# Fitting a nanobody to a Leptospira nucleotidyltransferase domain protein

A surface that mixes greasy and charged side chains poses a chemical problem: a binder must cover the first without stranding the second away from water. The site studied here, on a nucleotidyltransferase domain protein from Leptospira, was such a surface, and the binder was a nanobody. All structures and binding effects below are model predictions, and experiments might show otherwise.

Target sequence: MSVIVFPKRDPFGGMSREELMEKIRFSIRDKAIQAYLFGSIARNEEHAYSDVDLILILNTKVPFLNRPELFPELLALPVELNLFVYTPQEWEKVRNQSKYPGFWKSVFEDMIPLIKNLS

Starting nanobody: EVQLLESGGGLVQPGGSLRLSCAASGRFDADLSRAWFRQAPGKERELVSEIFVGGGTYYADSVKGRFTISRDNSKNTLYLQMNSLKPEDTAVYYCNAFAFRGSELDDYWGQGTLVTVSS

Residues are numbered sequentially along each chain, not by an antibody scheme. Mutations always refer to the nanobody, and each variant was made from and compared with the working design, the best so far.

## The CDR1 loop

The first mutation, D31->V, replaced an aspartate that had no stable contact with the target. Predicted binding was improved, and the variant became the working design. Valine made no stable contact either, so the contacts did not explain the gain.

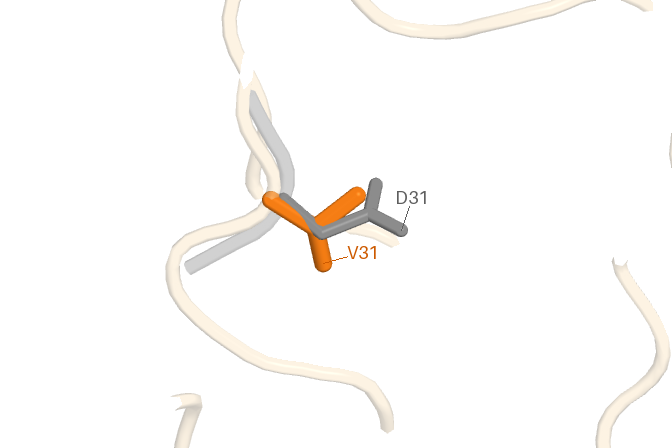
The D31->V site, with no target residue near enough to draw; close-ups show old side chains in gray, new ones in orange and target residues in blue. Throughout, dashed lines are the polar contacts of just the one model drawn; the description keeps to bonds found in a majority of the models.

## CDR2 and the neighboring loops

One variant combined F52->L and Y58->L in CDR2 with F98->Y and L105->W in CDR3. On the target, F52 had touched F103; Y58, P101 and G102; F98, K93, V94 and Q97; and L105, E90, with a backbone hydrogen bond to K93. Predicted affinity was far lower. The nanobody could not be placed reliably, and no single mutation could be blamed.

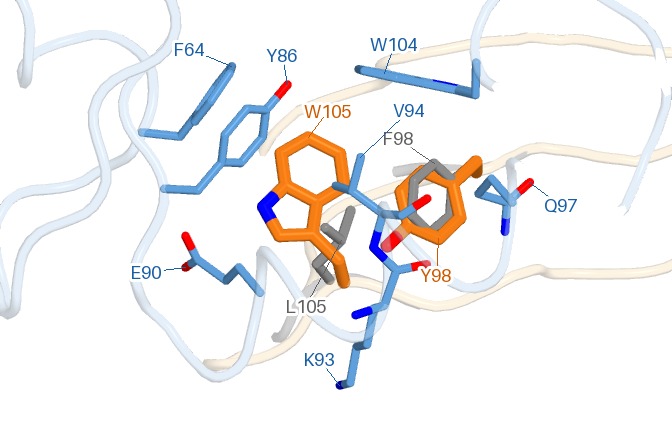
F98->Y and L105->W overlaid on the working design's pose, near target E90, K93, V94 and Q97.

Y58->M alone removed the ring lying against target P101 and G102. Computed binding went down sharply. Methionine reached G102 but lost P101, suggesting that a flexible chain could not replace a flat ring against proline.

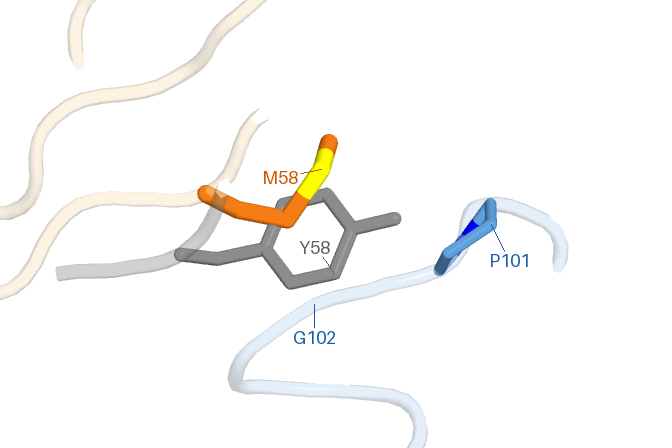
Y58->M beside target P101 and G102.

Y58->L put a branched side chain at the same loop contact. It was predicted to be severely damaging, and no dependable pose emerged. Hydrophobicity alone apparently did not suffice, and this mutation could by itself have accounted for the earlier four-mutation result.

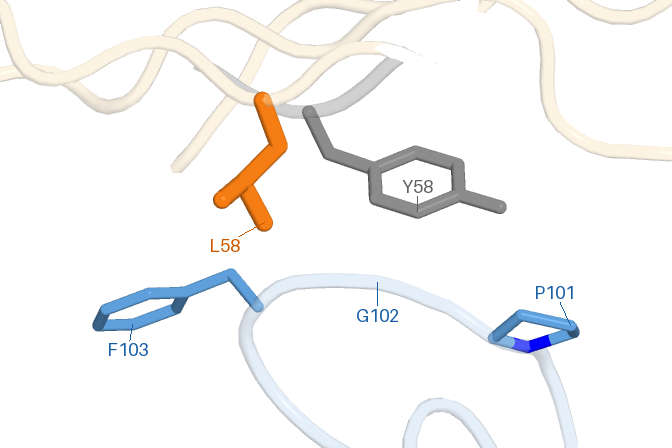
Y58->L beside target P101, G102 and F103.

## CDR3 and the helical face

D29->E and A30->F in CDR1 were joined with F98->Y and L105->N. D29 had grazed target L65, A30 had rested on F64 and L65, and the two CDR3 residues had covered the helix from E90 to Q97. The variant was far inferior by the score. Its placement was uncertain, leaving crowding in CDR1 and added polarity in CDR3 both plausible.

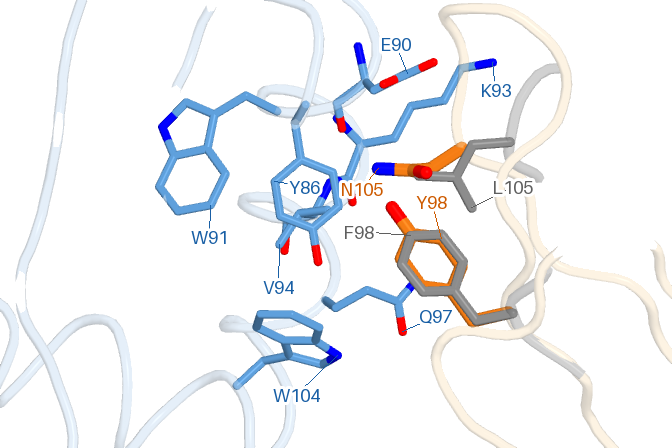
F98->Y and L105->N overlaid on the working design's pose, near target E90, K93, V94 and Q97.

L105->D changed only the leucine that lay against target E90 and hydrogen-bonded through its backbone to K93. Predicted binding was greatly reduced, with no clear pose. Aspartate probably gave up nonpolar packing while bringing a like charge near E90.

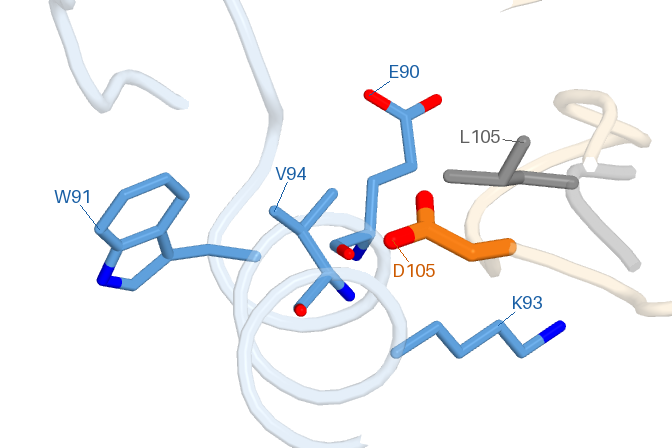
L105->D overlaid on the working design's pose, near target E90, K93 and V94.

L105->Q offered the same target residues a neutral amide. Predicted affinity was much lower, and the pose was again unresolved. Charge repulsion could not explain both substitutions, so the likelier common cause was the loss of leucine's nonpolar surface.

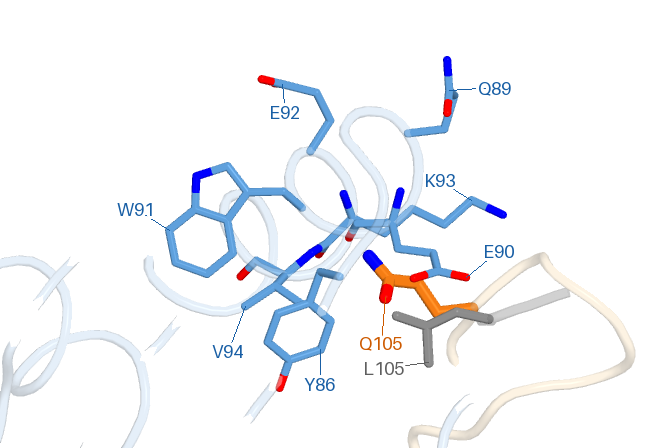
L105->Q overlaid on the working design's pose, near target E90, K93 and V94.

F98->H altered the ring resting on target K93, V94 and Q97. Computed binding went down steeply, and no reliable complex was found. Valine and the carbon stems of lysine and glutamine offer a greasy surface, which the smaller, polar imidazole presumably covered poorly.

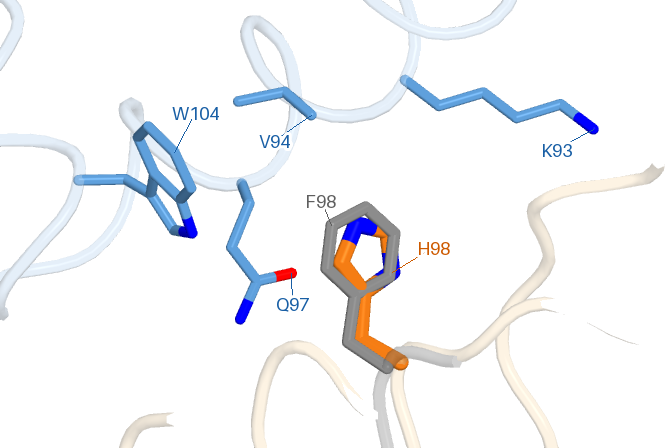
F98->H beside target K93, V94, Q97 and W104.

F100->H made the same exchange where the nanobody met target F64 and E90. This was predicted to be highly damaging and left the pose in doubt. Any polar pairing with E90 seemingly could not repay weaker packing against F64.

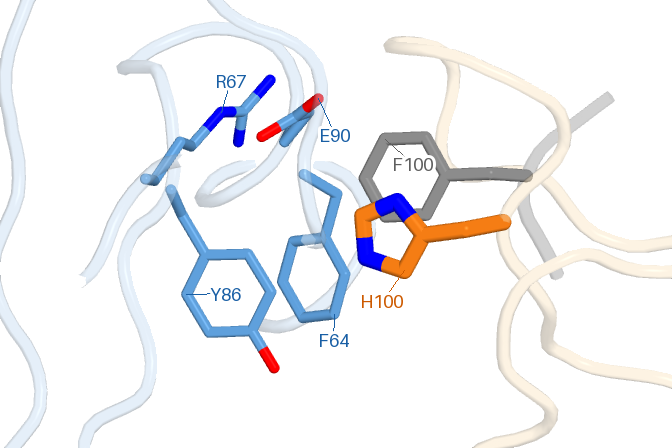
F100->H beside target F64, Y86 and E90.

Another variant carried E50->Q, F100->N, S103->T and D107->G. On the target, E50 had brushed G102 and F103, F100 had covered F64 and E90, S103 had skimmed E90, and D107 had hydrogen-bonded to Q97. Predicted binding was much reduced, without a credible pose. Losing the phenyl ring was a likely contributor, though the other mutations were not cleared.

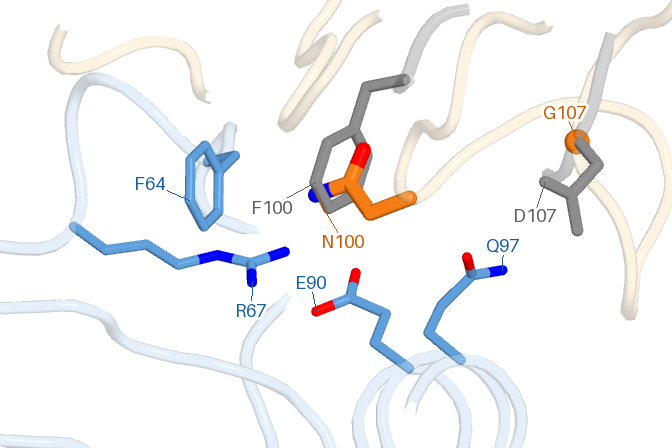
F100->N and D107->G overlaid on the working design's pose, near target F64, E90 and Q97.

Y58->K, S103->T, E104->M and L105->V together changed the contact with target P101 and G102, a glancing touch on E90, a salt bridge to K93 and the leucine packing on E90, respectively. The variant was far inferior by the score and had no settled orientation. With a ring, a charge pair and some bulk removed at once, the salt bridge's own worth remained unknown.

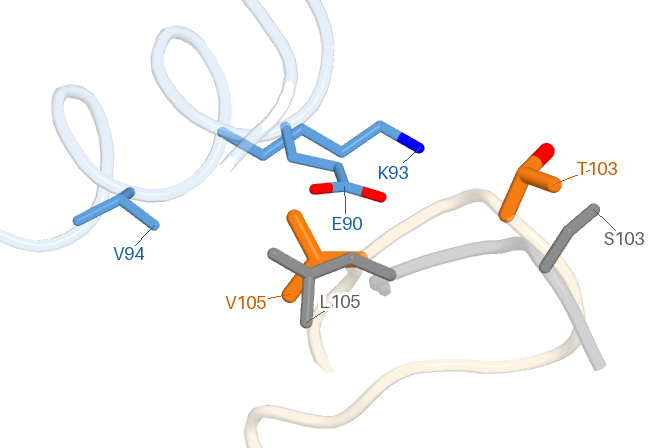
L105->V and S103->T overlaid on the working design's pose, near target E90, K93 and V94.

## Around the target's aromatic side chains

S33->T added a methyl group to a CDR1 residue with no lasting target contact. Predicted affinity was higher, and the mutation entered the working design. Threonine packed against target W104, as did the nanobody's L32 and F98. The small branched side chain may have filled a gap and settled its neighbors around the indole.

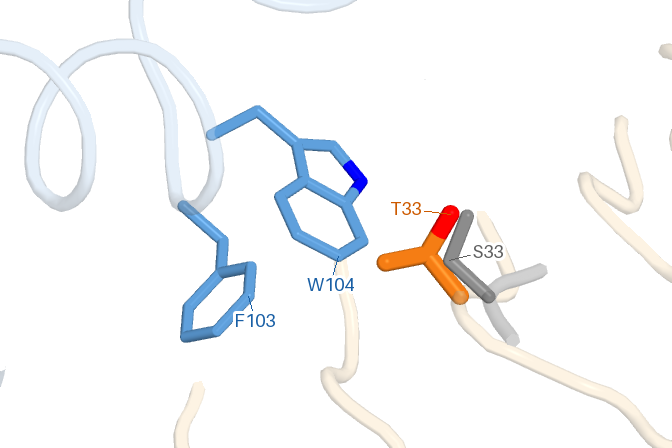
S33->T beside target F103 and W104.

L32->I and T33->P were combined with L105->F and D107->E. Both CDR1 residues had touched target W104, L32 also reaching F64, while L105 had lain on E90 and K93 and D107 had bonded to Q97. Computed binding went down markedly, and the pose was indeterminate. Proline might have distorted CDR1, or the larger CDR3 residues might have fitted badly.

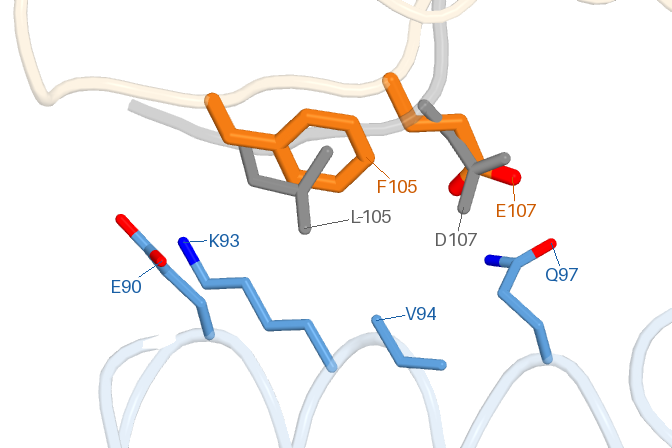
L105->F and D107->E overlaid on the working design's pose, near target E90, K93, V94 and Q97.

F52->H changed a ring that by then touched target F84 as well as F103. Predicted binding was essentially unchanged, and the working design kept phenylalanine. Histidine retained F103 but not F84, and the nanobody's A30 lost target F64. Unlike positions 98 and 100, this one appeared to accept a polar ring.

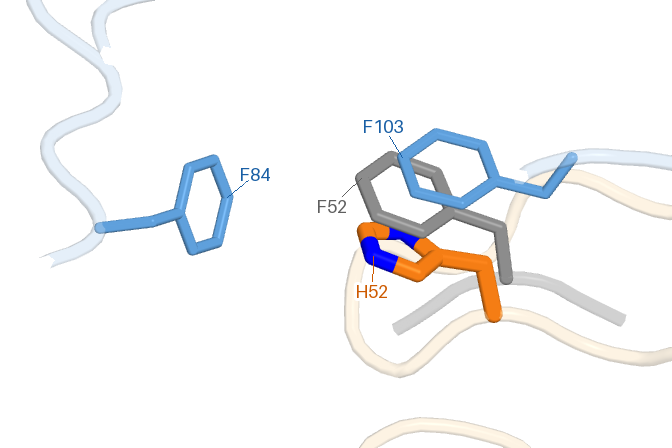
F52->H beside target F84 and F103.

Y58->R, F98->T, S103->Y and L105->F came as a set. On the target, Y58 had covered P101 and G102; F98, K93, V94, Q97 and W104; and L105, E90 and K93, while S103 had only grazed E90. Predicted affinity was far lower, with no trustworthy pose. Removing two rings that had resisted replacement offered a plausible explanation.

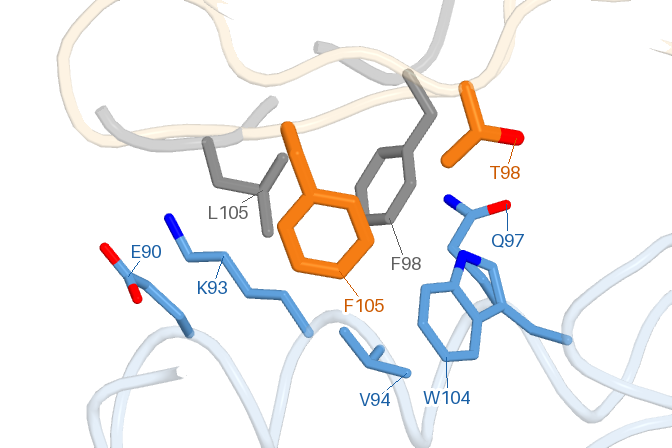
L105->F and F98->T beside target E90, K93, V94, Q97 and W104.

F52->H was then combined with G54->T, G56->S and S103->D. F52 had packed against target F84 and F103, neither glycine had made a steady contact, and S103 had skimmed E90. The combination was predicted to be advantageous and became the working design.

H52 now touched target F84, F103 and W104; T54 reached N82 and F84; S56 met F103; and the unchanged V53 gained F84. D103 still only grazed E90, and a salt bridge from the nanobody's D106 to target K93 disappeared. Since histidine alone had been neutral, the broader CDR2 footprint was a reasonable explanation, but no single mutation could be credited.

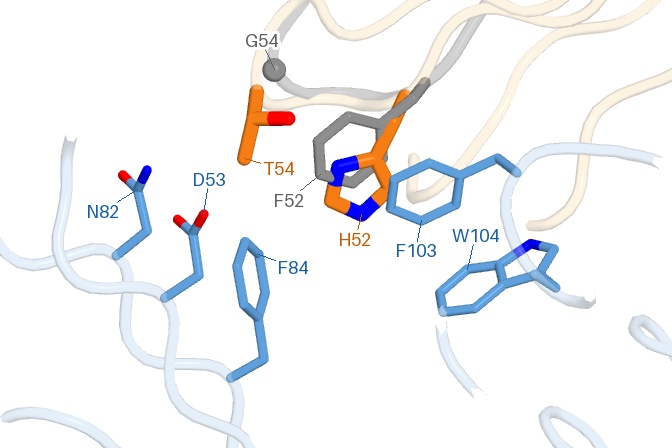
F52->H and G54->T beside target N82, F84, F103 and W104.

E50->Q, Y58->T, F98->D and F100->G were introduced together. E50 and Y58 had by then been hydrogen-bonding to the backbone of target F103 and P101, respectively, besides packing there. F98 had covered target K93, V94, Q97 and W104, and F100 had covered F64 and E90. Predicted binding was drastically reduced, and no convincing pose remained, probably because three packing rings were gone.

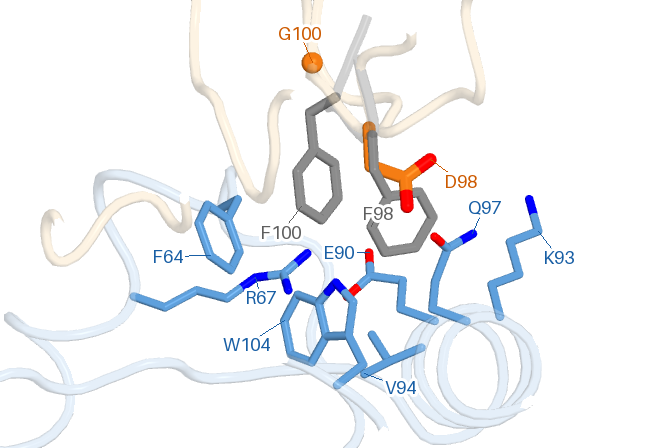
F98->D and F100->G overlaid on the working design's pose, near target F64, E90, K93, V94 and W104.

## The whole interface

The best design carried D31->V, S33->T, F52->H, G54->T, G56->S and S103->D. It was far superior to the starting nanobody by the score, and its interface was modelled with confidence.

Final nanobody: EVQLLESGGGLVQPGGSLRLSCAASGRFDAVLTRAWFRQAPGKERELVSEIHVTGSTYYADSVKGRFTISRDNSKNTLYLQMNSLKPEDTAVYYCNAFAFRGDELDDYWGQGTLVTVSS

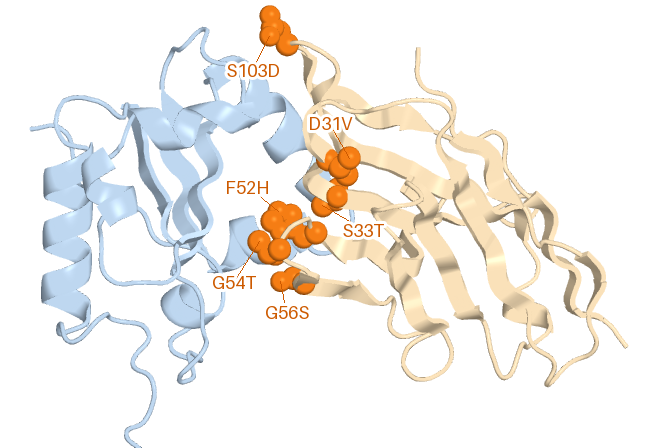
The final complex, with the target pale blue, the nanobody pale orange and side chains that differ from the start as orange spheres.

The predictions favored tyrosine at nanobody position 58 against target P101 and G102, phenylalanine at 98 over K93, V94, Q97 and W104, phenylalanine at 100 against F64 and E90, and leucine at 105 along E90 and K93. Around this core, they favored threonine at 33 against target W104 and, as a group, H52, T54 and S56 over N82, F84 and F103. Valine at 31 was also preferred, for no evident reason.

The nanobody's E104 salt bridge to target K93 and its hydrogen bonds from D107 to Q97 and from E50 to the F103 backbone completed the polar contacts, along with those of T33, Y58 and L105, although their separate contributions were not isolated. The predictions argued against aliphatic replacements for Y58, histidine at 98 or 100, and polar side chains at 105. They favored keeping the existing rings and leucine while adding modest bulk beside the target's aromatic side chains.